# Side-chain swaps in a minibinder against bacterioferritin

Target, bacterioferritin from a Bacillota bacterium: MQGDPRLIEALNALLADELAAINQYVVHAEMCEDWGYGKLHESFEKRAITEMRHAEELIGRILFLGGKPIVTKLTSIQIGDDVPKQLEFDRQAEERAIKAYNDAIALAAEVGDNATKDMLVEILKDEDQHMDELEELLEQIEHMTLPIFLTTQVG

Starting binder, an 88-residue minibinder: MSLSKKEQLELIARFFKRMAEKYVDDDVIEAIKDFAEPFDAEAVIELATEEIPRHQSPGGSRDGIRAYLFMIQLIYWLDQLQKFDSSQ

A model of the two together, with the target as the first chain:
Amino acid sequence: MQGDPRLIEALNALLADELAAINQYVVHAEMCEDWGYGKLHESFEKRAITEMRHAEELIGRILFLGGKPIVTKLTSIQIGDDVPKQLEFDRQAEERAIKAYNDAIALAAEVGDNATKDMLVEILKDEDQHMDELEELLEQIEHMTLPIFLTTQVG
Amino acid sequence: MSLSKKEQLELIARFFKRMAEKYVDDDVIEAIKDFAEPFDAEAVIELATEEIPRHQSPGGSRDGIRAYLFMIQLIYWLDQLQKFDSSQ
């Protein structure tokens, strides 16, 4: 099928963001594993795997629309040297993702591609959940302090 | 303790190597190695990307799609490490 070139470009932009998020979350997961924070490691890794599923869906849709997936161009990543910075950088990445997905949803509707719109809406629900989880962890650090919070993350 | 760019790339490569070994068939890995060079990583990634749609059919293996994505990422990051080292 031949899709709207603007939509294909937007899907490739989302793909670049997803690939960046995958790698950012993977680095944070591996750092937390090396530090012995097993629960944080599991949380970051699970989120990275979810972003991999988003990348798979984007690639499949780009191919269906007659576009070429660009998997070698990633947006920049931000690596936190400690847990609060990791969570804040990841929160910012999710915030940018939420905006970008909303913009692409509007474009999909504009060009009359409701199947793409529906796929992007389902992905956006995952990004909202990620944002909620990251904000909760940051609030826990504020409420109980970092040293106490980290004791809950060992495992 | 700040991680250098090289250290970040090494952590990323470590993760994707572990995942590729878990999900990608050894025969597929060996076939790709036969065609891959550091300078041709993009061509190998493009070939692997074309395999993803063959695994998206109803009842198809989602592990197969994930395996190709992990392999593409591994090749990409190994290529980035080589380019980083060459820029020293």

The site was a largely helical face of the target, with some neighbouring loop. It offered nonpolar side chains such as Ile22, Val26, Val27, Met31, Met52, Ile59 and Leu63, interspersed with the acidic Glu30, Asp34, Glu45 and Glu56. The loop contributed Lys68, Pro69, Val71, Thr72 and Leu74.

The starting binder met this face with three helices. Helix 1 laid Leu11, Ile12, Phe15 and Phe16 against the target, while its Arg14 and Arg18 formed salt bridges. Helix 3 reached the target's loop, Ile59 and Leu63, and helix 4 ran across Met52, Glu56 and the loop.

All structures and binding outcomes here were predicted by computer, not measured. Each mutant was made from, and compared with, the baseline, meaning the best design up to that point.

## M19Q

With M19Q, predicted binding was unchanged. Met19, in binder helix 1, had no consistent contact with the target, and the more polar glutamine found none either. Elsewhere, binder Leu69 came against target Ile59, and binder Arg66 moved away from the like charge of target Arg53. Neither shift brought a net gain, and the starting design remained the baseline.

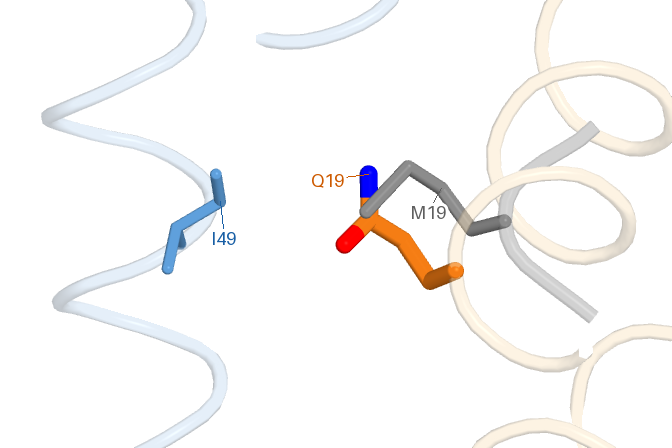
The M19Q swap near target Ile49, with the old side chain in gray, the new one in orange and target residues in blue. Each close-up shows one of several predicted models, with close polar atoms joined by dashes; the discussion ignores those that don't recur across predictions.

## I12L

The I12L mutant was about as likely to bind as the baseline, by the model. Ile12 in helix 1 rested against target Asn23 and Val27, and leucine, which has the same size but branches differently, kept both partners. Binder Arg66 again drew away from target Arg53. The swap was not kept.

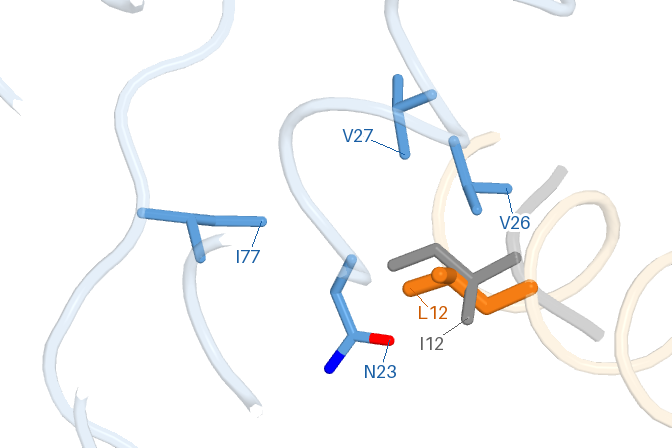
The I12L swap with target Asn23, Val26, Val27 and Ile77.

## S2R

S2R left predicted binding about where it was. Ser2, in the binder's N-terminal loop, only grazed target Asp81. An arginine could in principle pair with that carboxylate, but the mutant could not be placed reliably on the target, so there was no evidence that it did. Ser2 stayed.

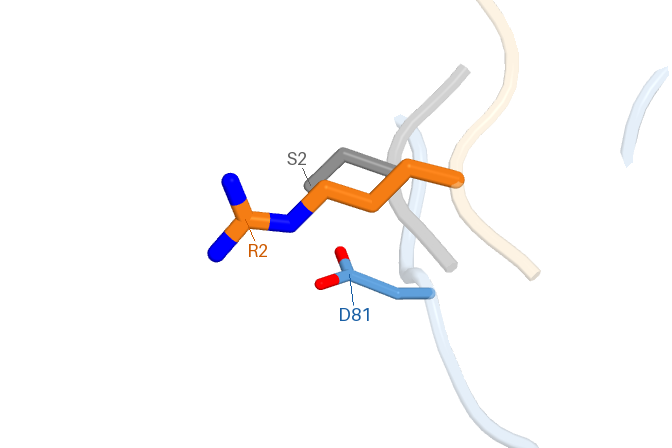
The S2R swap beside target Asp81.

## S2H

S2H was predicted to bind neither better nor worse. Histidine offered target Asp81 a possible hydrogen-bond partner in place of the serine's marginal contact, but again the modelled arrangement was too uncertain to read. Together, the two swaps suggested that this end of the chain had little influence, and the baseline stood.

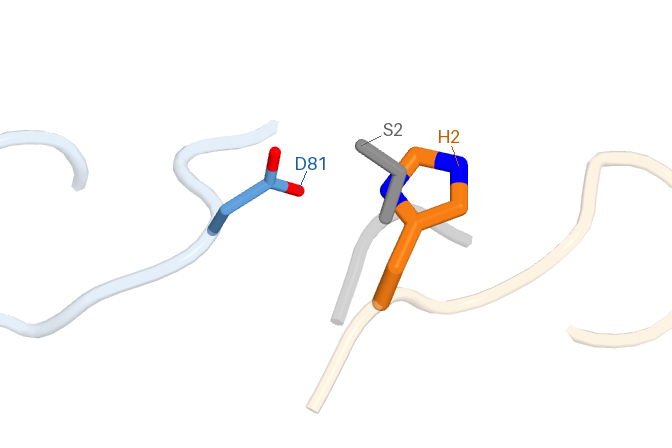
The S2H swap beside target Asp81.

## L11W/M19Q

L11W/M19Q was predicted to bind worse. Leu11 in helix 1 had leaned on target Glu30, and tryptophan put a much larger, rigid ring there. With no dependable placement for the mutant, its contacts could not explain the loss. M19Q alone had been neutral, which pointed to the tryptophan in this setting or to the pairing. Both swaps were dropped.

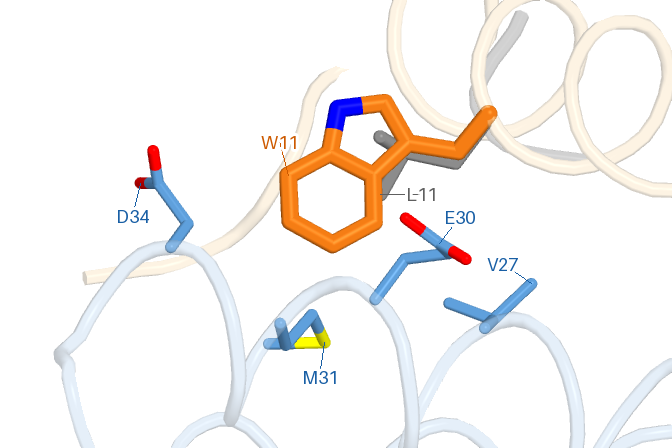
The L11W swap with target Val27, Glu30, Met31 and Asp34.

## L11W/I12L

Predicted binding was weaker for L11W/I12L. These adjacent helix 1 positions had covered target Glu30, Asn23 and Val27, and the model could not settle on how the mutant sat. Tryptophan had now accompanied a loss alongside each of two otherwise neutral swaps, suggesting that the starting design did not readily accommodate it. The baseline was unchanged.

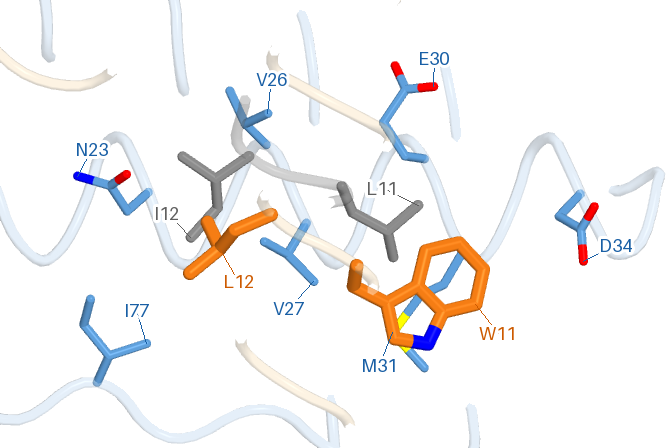
The L11W and I12L swaps with target Asn23, Val26, Val27, Glu30, Met31, Asp34 and Ile77.

## Q56K

Q56K made no appreciable difference to predicted binding. Gln56, in a binder loop, had just brushed target Gly60, and lysine made no lasting contact. Binder Phe16 also lost touch with target Met52, at no evident cost. A positive charge with no partner probably had little to offer, and the swap was set aside.

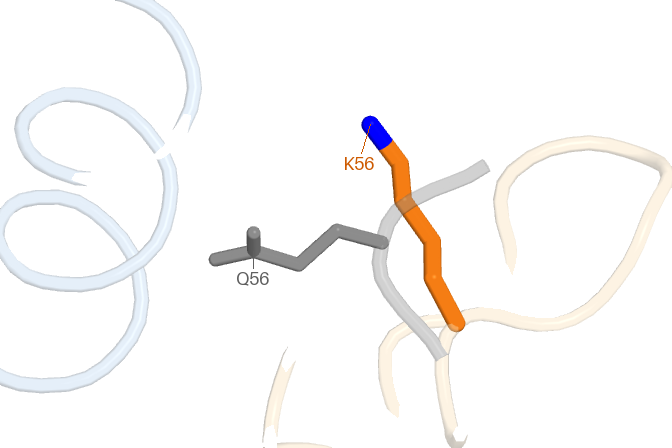
The Q56K swap, with the old binder laid onto the new pose and no target residue near enough to draw.

## L3P/L11W/S61R

L3P/L11W/S61R was far more likely to bind, by the model, and became the baseline. Pro3, in the N-terminal loop, kept the contact that leucine had made with target Met31. Where Leu11 had reached only target Glu30, Trp11 spread across Val27, Glu30 and Met31, a surface of nonpolar side chains and glutamate methylenes that suits a broad ring. Position 61, in helix 4, had no consistent contact as either serine or arginine.

Other contacts along helix 1 shifted too. Binder Gln8 moved from target Ile79 to Val27, Phe15 gained target Ile22, and Met19 reached target Met52. Binder Phe16 let go of that methionine, and Arg18 lost its salt bridge to target Glu30.

Since L11W had appeared in two mutants with weaker predicted binding, its value seemed to depend on its company. Proline restricts the backbone and may have helped the ring settle beside target Met31, but no mutant separated the three swaps, so the gain belonged to the set.

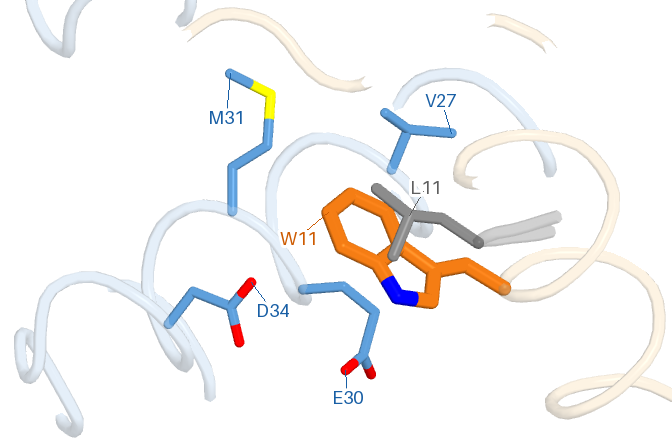
The L11W swap with target Val27, Glu30, Met31 and Asp34.

## T49A/I65L/Q73N

T49A/I65L/Q73N was predicted to diminish binding sharply. In the baseline, Thr49 of helix 3 lay against target Lys68 and Pro69. In helix 4, Ile65 covered target Glu56, Ile59 and Leu63, while Gln73 touched target Leu19 and hydrogen-bonded to the backbone of Val71.

Alanine removed bulk, leucine changed the branching, and asparagine shortened the amide's reach by one carbon. Any of these could have loosened a close fit, but the mutant had no trustworthy pose to show which. None was kept.

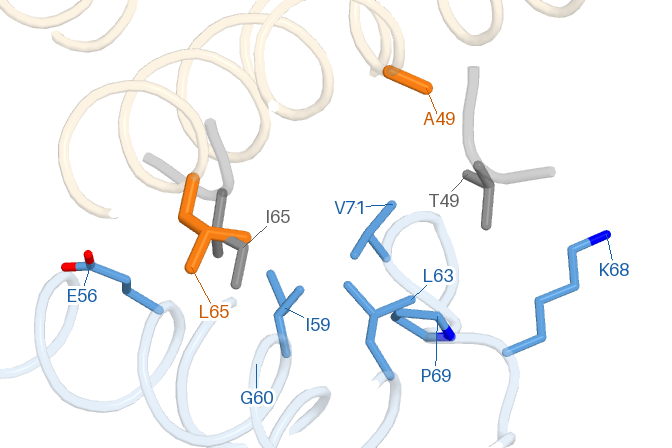
The I65L and T49A swaps with target Glu56, Ile59, Gly60, Leu63, Lys68, Pro69 and Val71.

## R66H/Q73R

For R66H/Q73R, predicted binding was much weaker. Arg66 in helix 4 had lain along target Glu56 and formed a salt bridge with it, which the shorter, mostly neutral histidine would struggle to reproduce. At position 73, a long, charged arginine replaced the amide that bonded to the backbone of target Val71. The mutant's placement was uncertain, so disruption of either polar contact remained an inference. The baseline held.

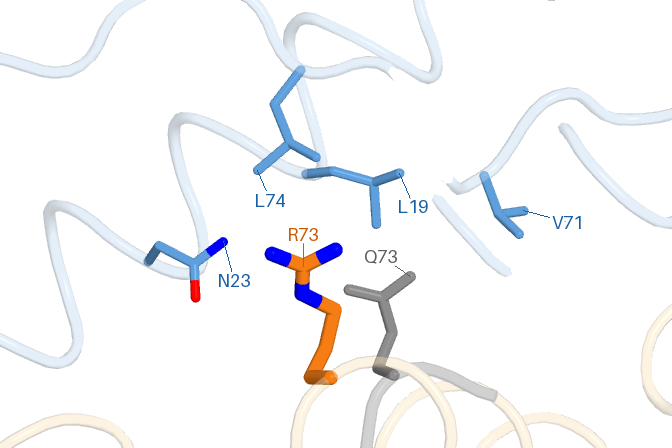
The Q73R swap with target Leu19, Asn23, Val71 and Leu74.

## F16Y

Predicted binding was improved by F16Y, which was carried forward. Phe16 in helix 1 had sat against target Ile22, whereas tyrosine only skimmed Leu19, Ile22 and Asn23. Binder Tyr76 also lost its contact with target Leu74. The added hydroxyl may have suited a partly polar spot near target Asn23, but the contacts did not explain the gain.

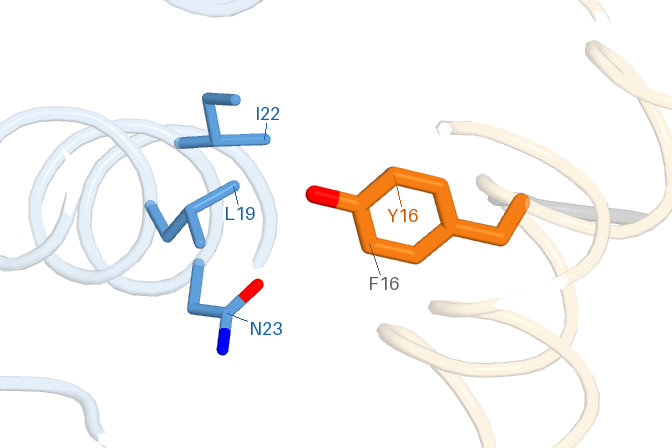
The F16Y swap with target Leu19, Ile22 and Asn23.

## I45V/I65E

I45V/I65E was less likely to bind, by the model. Shortening Ile45 in helix 3 to valine left only a glancing contact with target Thr72. In helix 4, Glu65 met target Gly60 but gave up the isoleucine's contacts with Glu56, Ile59 and Leu63. A carboxylate is a poor match for a nonpolar patch bordered by another acid, though the smaller valine could also have contributed. Both isoleucines stayed.

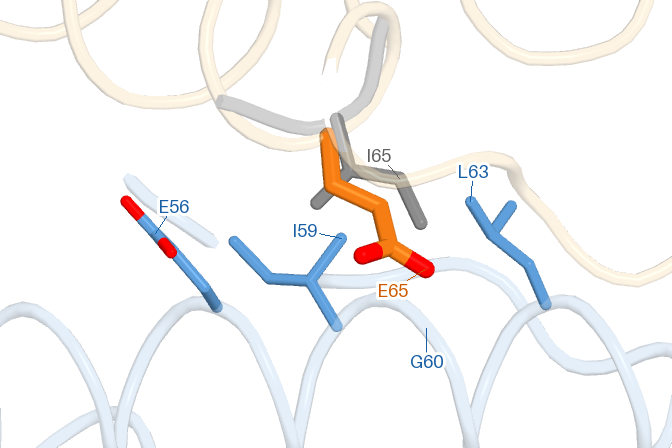
The I65E swap with target Glu56, Ile59, Gly60 and Leu63.

## F15I/R66M/L69I

F15I/R66M/L69I was predicted to bind far worse. Phe15 in helix 1 had spanned target Ile22, Val26, Ile49 and Met52, a hydrophobic patch that the smaller isoleucine would probably cover less fully. Methionine at 66 could not form the salt bridge to target Glu56. Leu69, also in helix 4, had rested on target Glu56 and Ile59, and isoleucine moved its branch point nearer the backbone. No reliable complex emerged to distinguish these possibilities, and the mutant was discarded.

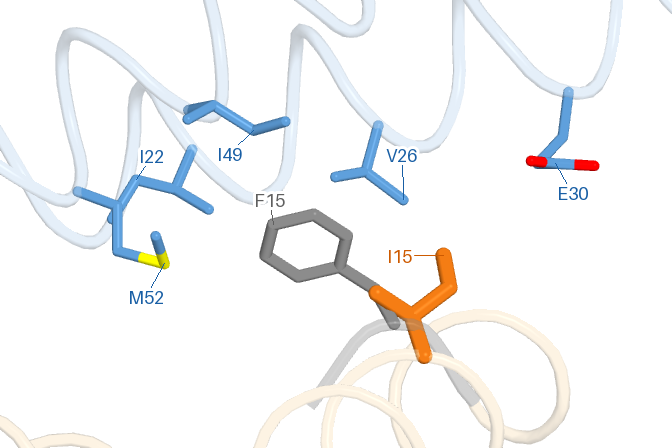
The F15I swap, with the mutant laid onto the earlier design's pose, among target Ile22, Val26, Glu30, Ile49 and Met52.

## I12L

On the baseline containing Trp11 and Tyr16, I12L reduced predicted binding. Leucine kept target Asn23 and Val27 and added Val26. Binder Tyr16 gained a hydrogen bond to target Asn23, and Tyr76 regained target Leu74. However, binder Phe15 lost target Ile22 and Ile49, and Pro3 lost target Ile79.

The same swap had been neutral in the starting design. Leucine may have disturbed a seating of Phe15 that developed only later, at a cost the new contacts did not repay. Ile12 was retained.

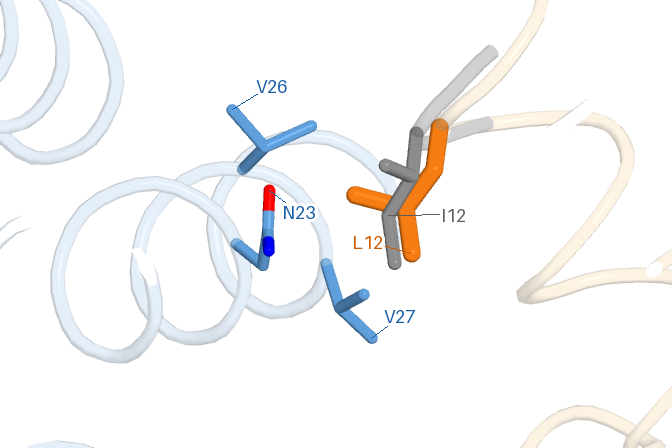
The I12L swap with target Asn23, Val26 and Val27.

## F39E/I72T

F39E/I72T was predicted to boost binding and became the baseline. Position 39, in a binder loop, had no regular contact with the target as phenylalanine or glutamate. In helix 4, Ile72 had pressed against target Val71, which the smaller threonine only grazed. Both swaps made the binder more polar, but the contacts offered no explanation for the gain, and neither swap was tested alone.

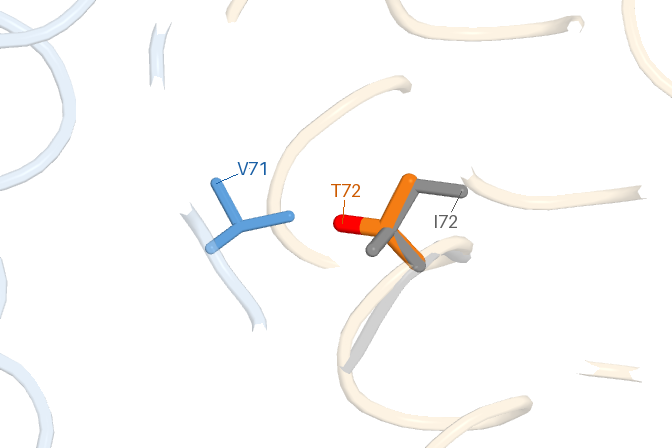
The I72T swap beside target Val71.

## R66K

With R66K, predicted binding was essentially the same. Like arginine, lysine lay along target Glu56 and formed a salt bridge with it. This suggested that a long, positively charged side chain was sufficient at this helix 4 position. With nothing gained, Arg66 stayed.

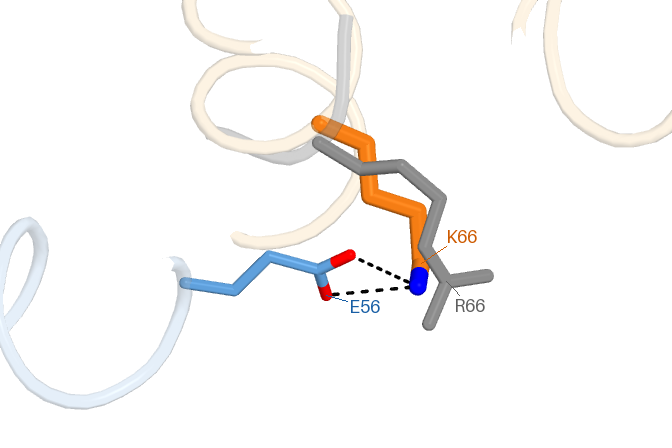
The R66K swap beside target Glu56.

## The resulting design

The best design overall carried L3P/L11W/F16Y/F39E/S61R/I72T. It was predicted to bind far better than the starting binder, and its interface was modelled with confidence.

Final binder: MSPSKKEQLEWIARFYKRMAEKYVDDDVIEAIKDFAEPEDAEAVIELATEEIPRHQSPGGRRDGIRAYLFMTQLIYWLDQLQKFDSSQ

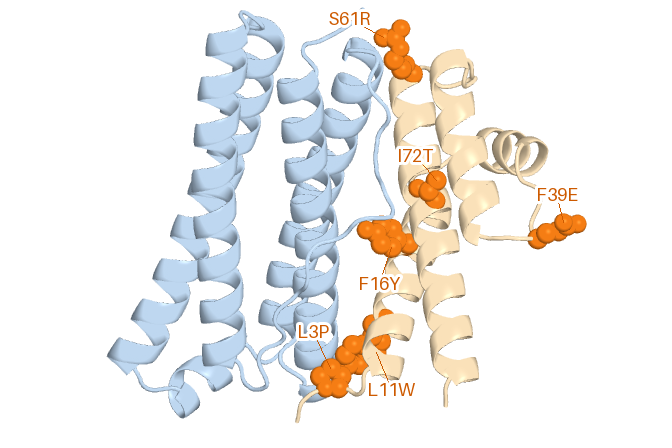
The whole final complex, with the target in pale blue, the binder in pale orange and the side chains that differ from the start as orange spheres.

## What this target wanted from a binder

The predictions favored broad nonpolar coverage from binder helix 1. Phe15 spanned target Ile22, Val26, Ile49 and Met52, with Ile12 on target Asn23 and Val27. Trp11 covered target Val27, Glu30 and Met31, but was favored only when introduced with Pro3 and Arg61. Tyrosine was preferred to phenylalanine at 16, and Glu39 with Thr72 was favored as a pair, in both cases without a clear contact to account for it.

Helices 3 and 4 supplied further nonpolar contacts: binder Ile52 and Pro53 on target Leu63, Ile65, Tyr68 and Leu69 on target Ile59, Phe70 on target Met52, and Trp77 on target Asn23 and Leu74. Binder Ile45, Thr49 and Tyr76 lay along the target's loop. Among the polar contacts, arginine or lysine at 66 paired with target Glu56, and Gln73 bonded to the backbone of target Val71. Binder Arg18 and Glu46 bridged to target Glu45 and Lys68, though neither was varied.

The predictions disfavored leucine at 12 once Trp11 was present. They also disfavored mutants that shrank Phe15, Ile45 or Thr49, replaced Ile65, Leu69 or Gln73, or removed the positive charge at 66. Those swaps came in groups, so they marked positions to treat cautiously without establishing the cost of each. The swaps tried at the peripheral binder positions 2 and 56 brought no predicted benefit.